# Fitting a nanobody to an ImmA/IrrE family metallo-endopeptidase

How does a binder cover a greasy surface without stranding the polar groups along its edge? This site on an ImmA/IrrE family metallo-endopeptidase from Corynebacterium is largely helical, with aromatic and aliphatic side chains beside loops and charged residues. Burying hydrocarbon pays, but a buried polar group needs a partner to replace its water.

The target sequence: MNLTHHDGGRKGYWHPASRTISTRRGLTIAEYKSTLTHEIAHAFHGDHYCHGHYKQRQERRADKWAANLLLSPRDVEEALIFNPYPAVAAYDLEVTQHLLETWLRTNHEKITTQPH

The starting nanobody: QVQLVESGGGSVQAGGSLRLSCAASGTTFTIYIAGWFRQAPGKEREGVAALNVRRGNTYYADSVKGRFTVSLDNAKNTVYLQMNSLKPEDTALYYCAALLGSRGSGSFRDLKFYWGQGTQVTVSA

The two are predicted to dock like this:
């Protein structure tokens, strides 16, 4: 399996035929960690090119996988206690806001601090 | 070059246990993420368990939660999957995978991903 980089376009790609992950250059740390882990999820699950409903399912699975792997209830709760706004908490956790919100949708019962 | 080699697969009756091992050889890298994936015939590959080494975070698929445990022995560079209370639907080819970074870098920018060839687990009714 190969890791490479590209310019422009999406933040990340999984290319099943060549078993290659590509991430866009110039990403922030949060973007890079979130994007790379998301594409690794596709690679680990052996996701194929697809469209529509199947693509949406693959993307949701990859987001949940990456979120649960990069975030823990303890770390999320500590970040939200420090600053309850998801954009700031995500920055402190070194993940994208999208990935933090994915985690919160499926794990909110594991913490007592609520985001604003 | 780093190699990941799985072992511990085999045949077992339902209710039994197996422990899979995945040895990483020839590496001076730090392991950031290690995980186990499986694919049964005619099914999509699924993530079974994963471990964020630095934080201790674990992920388990709902179908294995409470039955499987992922762990890492840093001294041996070996990732384990303890599988208890095995069911026929756990029959699959199990893959080990790991995300490695340069020792001492502390940056995700130097990450490399490695994948094993898989070990077969067969659970009889």
């Amino acid at each position: 399996m190969n890791l490479t980089h590209h310019d422009g376009g999406r933040k990340g790609y999984w290319h099943p035929a060549s078993r290659t992950i590509s991430t866009r250059r110039g990403l922030t740390i949060a973007e890079y960690k979130s994007t790379l882990t998301h594409e690794i999820a596709h690679a680990f699950h052996g996701d194929h090119y697809c469209h529509g409903h199947y693509k949406q399912r693959q993307e949701r699975r990859a987001d949940k996988w990456a979120a649960n792997l990069l975030l823990s209830p303890r770390d999320v709760e500590e970040a939200l206690i420090f600053n309850p706004y998801p954009a700031v908490a995500a920055y402190d956790l070194e993940v994208t806001q999208h990935l933090l919100e994915t985690w919160l949708r499926t794990n909110h019962e594991k913490i007592t601090t609520q985001p604003h | 070059q780093v190699q990941l080699v799985e072992s511990g697969g085999g045949s077992v009756q339902a209710g039994g246990s197996l422990r899979l091992s995945c040895a990483a050889s020839g590496t001076t890298f730090t392991i950031y993420i290690a995980g186990w994936f499986r694919q049964a015939p005619g099914k999509e590959r699924e993530g079974v368990a994963a471990l964020n080494v630095r934080r201790g975070n674990t992920y388990y698929a709902d179908s294995v939660k409470g039955r499987f445990t992922v762990s890492l022995d840093n001294a041996k560079n070996t990732v384990y999957l303890q599988m208890n209370s095995l069911k026929p639907e756990d029959t699959a080819l199990y893959y080990c995978a790991a995300l490695l970074g340069s020792r001492g870098s502390g940056s995700f920018r130097d990450l490399k991903f490695y994948w094993g060839q898989g070990t077969q687990v067969t659970v009889s009714a």

Numbering runs sequentially along each chain, without an antibody scheme. All structures and outcomes here are computed, and none has been measured. Each variant is compared with the parent sequence, the best design so far.

## CDR1 and the polar rim

What does Y32F do in the nanobody's CDR1, where the tyrosine has no steady target contact? The calculation is indifferent, and the parent stays. Phenylalanine finds no partner either, so the hydroxyl probably matters little, although framework F37 loses contact with target H45.

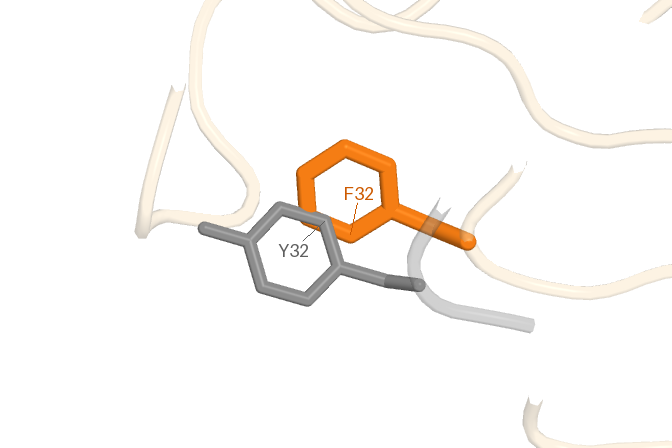
Y32F, with no target residue close enough to draw; close-ups show old side chains in gray, new ones in orange and target residues in blue. Throughout, dashed lines are the polar contacts of just the one model drawn; only those that persist from model to model count as bonds in the text.

In CDR2, R55 forms a salt bridge with target D75, so how does R55N fare? It is favored by the calculation and becomes the parent sequence. N55 hydrogen-bonds to the backbone of target L69 and L70, and the pose shifts. Nanobody G47 and N57 gain bonds to the backbone of target F44 and N68, respectively, while framework E44 loses its salt bridge to target R57. A short amide may let the loop settle against the main chain.

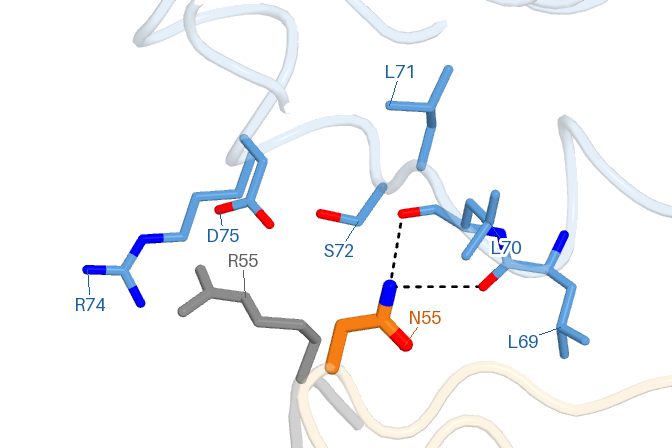
R55N beside target L69, L70 and D75.

Nanobody N57 now bonds to the backbone of target N68, L69 and L71, while F108 in CDR3 lies against target Y32 and K33. What follows from N57Q with F108Y? The calculation favors the pair, and both are carried forward. Q57 keeps only the N68 bond but rests against target L69, L71 and S72, and Y108 keeps the same neighbors. Broader packing may help, though neither mutation can be credited alone.

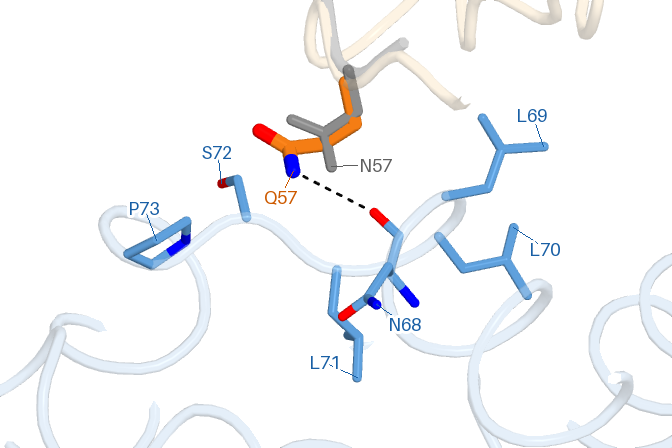
N57Q beside target N68, L69, L71 and S72.

## The hydrophobic face

Nanobody A50, in CDR2, sits against target F44, W65 and L69. What happens with A50I? The calculation sees about the same design, so alanine stays. Isoleucine meets the same residues, while nanobody I33 loses touch with target L69. The extra bulk may simply trade one contact for another.

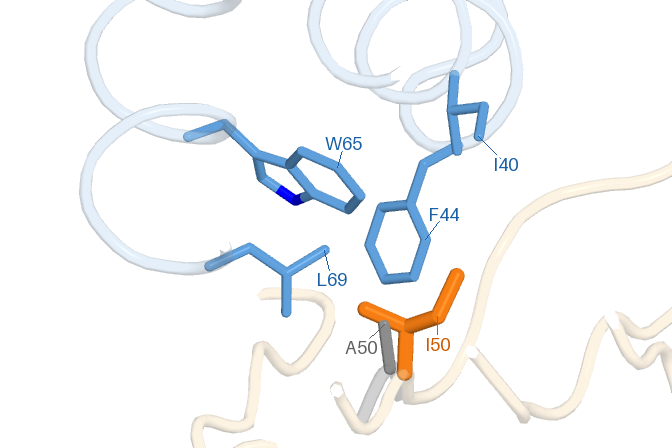
A50I among target I40, F44, W65 and L69.

And L99G in CDR3, where the leucine only grazes target L3, L36 and I40? This variant is strongly disfavored and is dropped. Glycine makes no steady contact, and nanobody A50 slips off target L69. Such light contacts hardly explain so large an effect; leucine may fill a hollow or steady the loop.

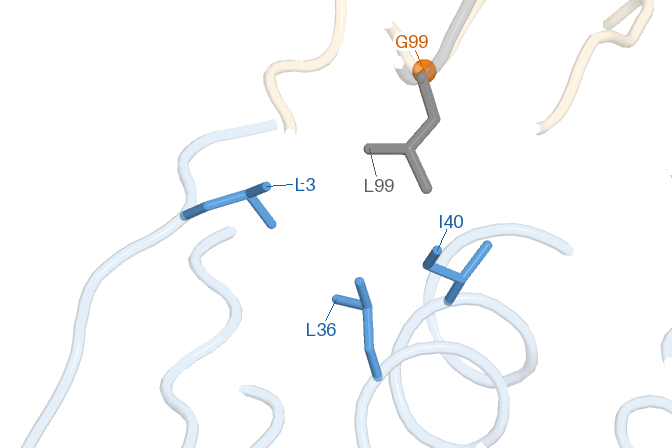
L99G near target L3, L36 and I40.

What comes of pairing A50K, at the patch of target F44, W65 and L69, with Y108F, at the ring touching target Y32 and K33? The calculation heavily disfavors the pair, and the parent stands. No reliable binding arrangement emerges. Since earlier designs carry F108 successfully, the likelier cause is lysine's charge in hydrophobic surroundings.

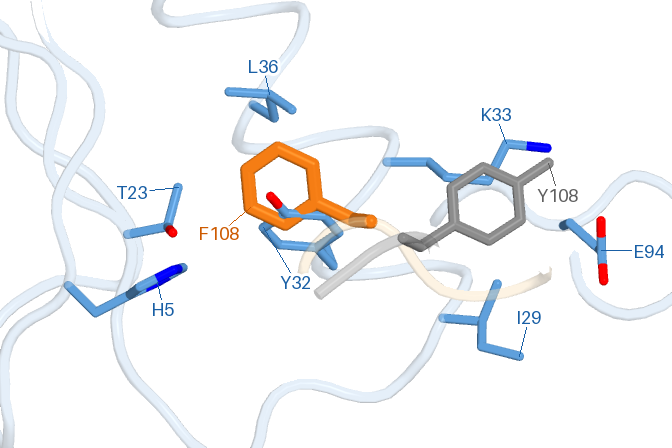
Y108F laid onto the parent's pose, near target Y32, K33 and L36.

## The CDR2 amides and the CDR3 flank

Nanobody N55 bonds to the backbone of target L70, and Q57 to that of N68. How do N55T and Q57N fare together? They are disfavored by the calculation and discarded. T55 bonds to the backbone of target L69 instead, and N57 recovers its earlier bonds but lacks glutamine's packing on L71 and S72. New polar contacts also appear elsewhere, so adding hydrogen bonds is apparently not enough.

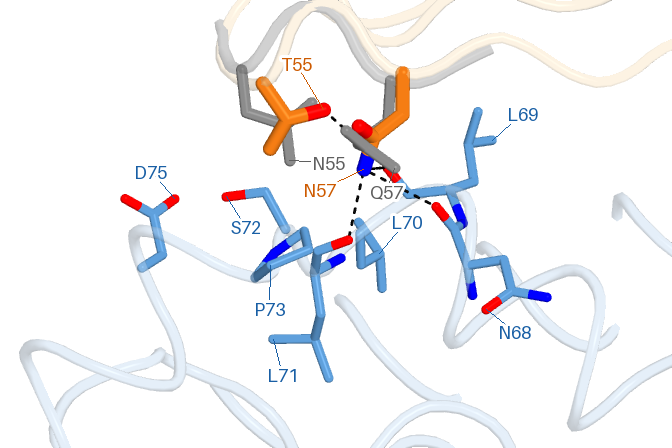
N55T and Q57N along target N68 to S72 and D75.

In CDR2, N52 both touches target L69 and bonds to its backbone; in CDR3, L111 leans on target Y32. What about N52S with L111F? The calculation disfavors this variant, leaving the parent in place. S52 keeps the touch but loses the bond, while F111 still meets target Y32. Serine may be too short to reach the backbone, though the pairing leaves the cause open.

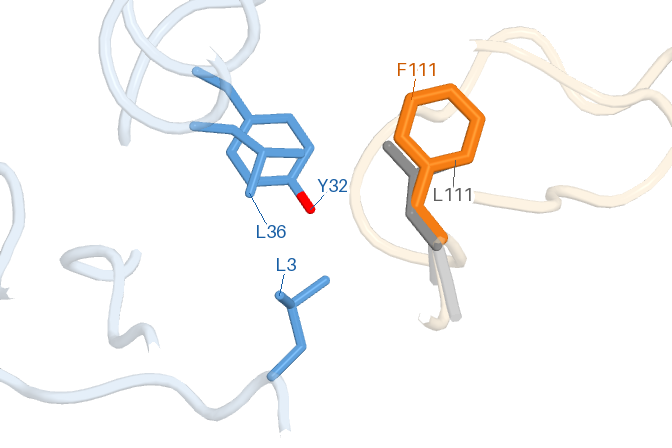
L111F near target L3, Y32 and L36.

Within CDR3, R109 brushes target Y32 and F113 covers target M1 and L3. What if they exchange side chains, as R109F and F113R? The exchange is strongly disfavored and is not kept. The model cannot place the nanobody with confidence. A charge facing methionine and leucine is a plausible cause, but it is not tested alone.

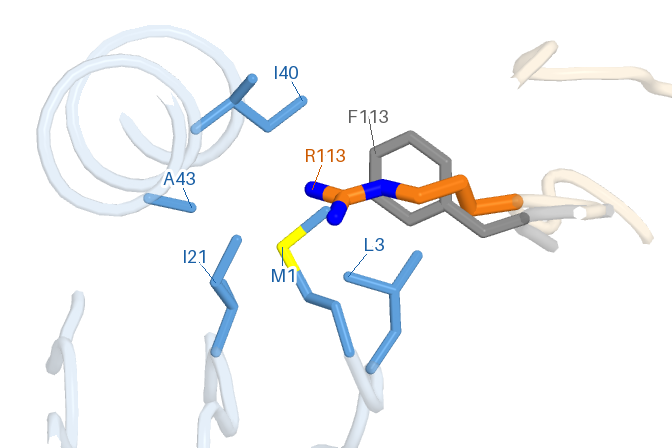
F113R laid onto the parent's pose, near target M1, L3 and I40.

How does N52R fare by itself, replacing the amide bonded to the backbone of target L69? The calculation disfavors it by a wide margin, so asparagine stays. No dependable complex is predicted. Arginine can donate hydrogen bonds, but it is probably too long for this spot, and nearby target K33 may repel it.

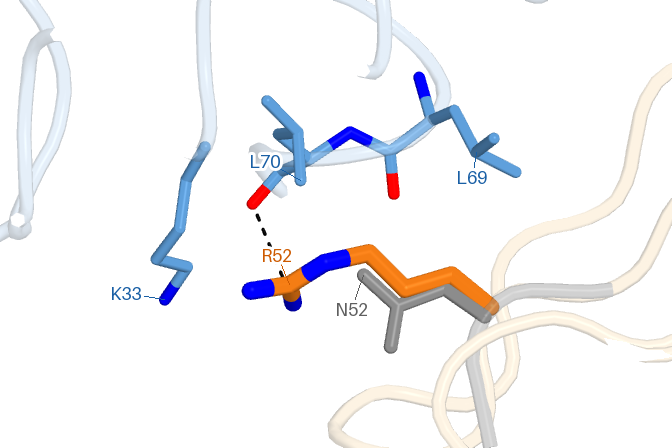
N52R near target K33, L69 and L70.

## The target's helical surface

Nanobody A50 contacts target F44, W65 and L69, whereas T58 in CDR2 just skims L69. What does A50I do alongside T58L? The variant comes out roughly level, and neither mutation is adopted. I50 behaves as it does alone, and L58 has no steady contact. Position 58 seems to offer little surface to bury.

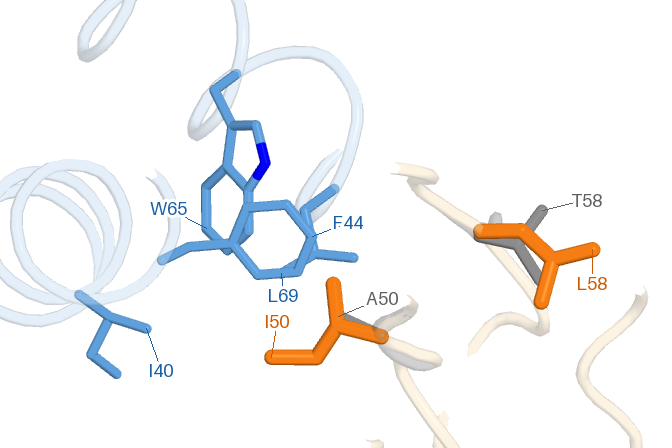
A50I and T58L, with target I40, F44, W65 and L69.

What about L99F with R109S, given that the old side chains lightly touch target L3, L36 and I40, and target Y32, respectively? This pair is disfavored by the calculation and set aside. F99 presses on target L3 and I40, and S109 grazes target H5. However, nanobody F113 loses target L3 and framework W115 loses target M1, suggesting that the ring crowds its neighbors.

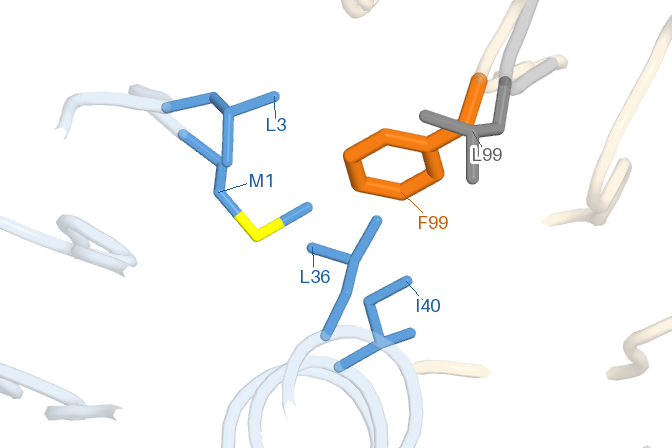
L99F among target M1, L3, L36 and I40.

In CDR2, L51 makes slight contact with target L69, and Y59 lies on target F44 and W65. How do L51I and Y59R fare? The calculation strongly favors them, and this becomes the parent sequence. I51 remains marginal, R59 stretches over target W65, N68 and L69, and nanobody R54 gains a salt bridge to target D75. Arginine can lay its chain and flat charged tip against a tryptophan, which may explain the gain, though isoleucine could contribute by shaping the loop.

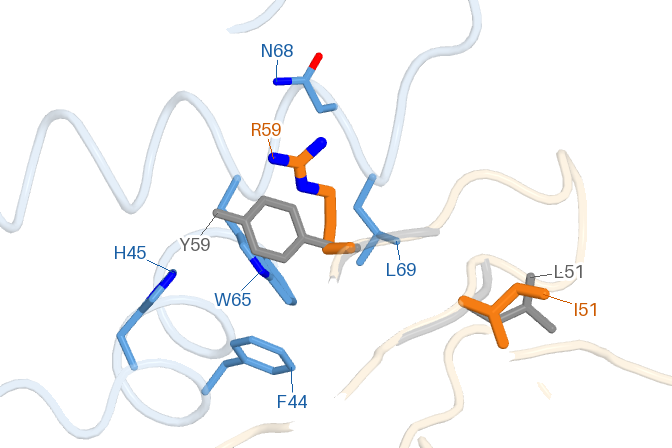
Y59R and L51I, with target F44, W65, N68 and L69.

In this parent, A50 touches target W65, while Y108 rests on target Y32 and K33 and makes a backbone hydrogen bond to Y32. What results from A50P with Y108K? The variant is heavily disfavored and goes no further. P50 reaches target F44, W65 and L69, but K108 only brushes target I29 and Y32, and framework F37 loses target F44. Either the missing ring or proline's constraint on the backbone could be responsible.

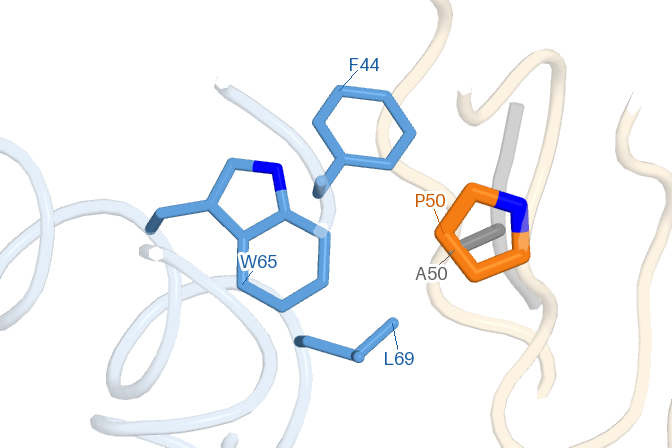
A50P against target F44, W65 and L69.

Nanobody R109 grazes target L27 and Y32, and L111 grazes target L3, Y32 and L36. What do R109E and L111F do together? The calculation has no clear preference, so the parent is retained. E109 stays peripheral, while F111 packs against target Y32, K33 and L36 and makes a backbone hydrogen bond to Y32. Nanobody Y108 loses its own such bond and R54 its salt bridge, so gains and losses may cancel.

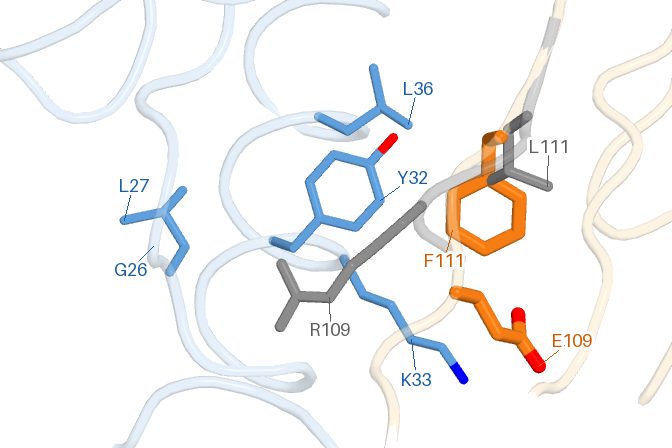
L111F and R109E near target L27, Y32, K33 and L36.

Nanobody L99 now rests on target L36. How does L99Y fare? It is disfavored by the calculation, and leucine stays. Y99 reaches target L3, L36 and I40, but nanobody F113 loses L3 and I40, and the R54 salt bridge disappears. As with phenylalanine, the larger ring seems to take space at a neighbor's expense.

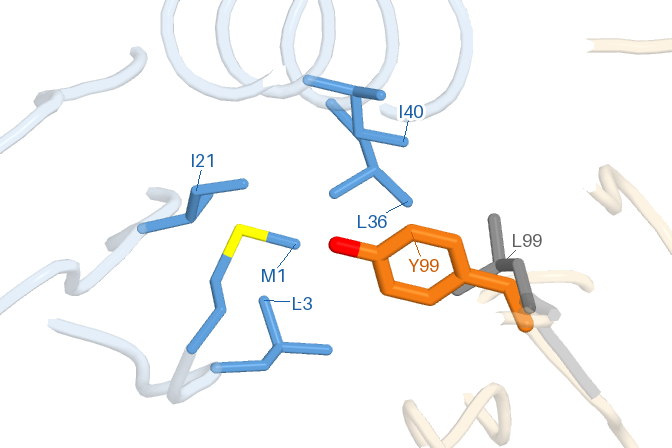
L99Y among target L3, L36 and I40.

## What this target wants

The best design carries L51I, R55N, N57Q, Y59R and F108Y. The calculation favors it strongly over the start and predicts its interface with confidence.

Its sequence: QVQLVESGGGSVQAGGSLRLSCAASGTTFTIYIAGWFRQAPGKEREGVAAINVRNGQTRYADSVKGRFTVSLDNAKNTVYLQMNSLKPEDTALYYCAALLGSRGSGSYRDLKFYWGQGTQVTVSA

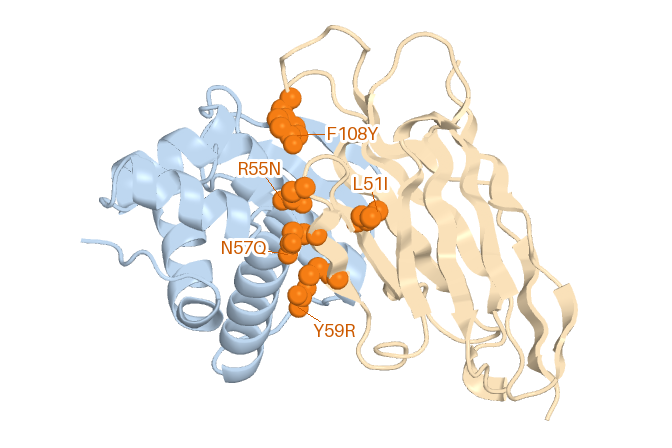
The final complex, with the target in pale blue, the nanobody in pale orange and side chains that differ from the start as orange spheres.

Along target N68 to L70, the predictions favor neutral amides that bond to the backbone: nanobody N52, N55 and Q57. Beside them, R59, introduced together with I51, lies across target W65, and R54 pairs with target D75.

On the hydrophobic face, they favor a small nonpolar residue at nanobody position 50, where isoleucine adds nothing, and leucine at 99, where glycine seems too small and aromatic rings too large. The nanobody's aromatic Y108 covers target Y32 and K33, F113 covers target M1, L3 and I40, and framework F37 and W115 meet target F44 and M1, respectively.

The predictions argue against arginine at nanobody position 52. Less certainly, because these mutations come in pairs, they also discourage positive charges at 50, 108 and 113, proline at 50, serine at 52 and threonine at 55. Above all, they give no reward for extra contacts that displace existing ones.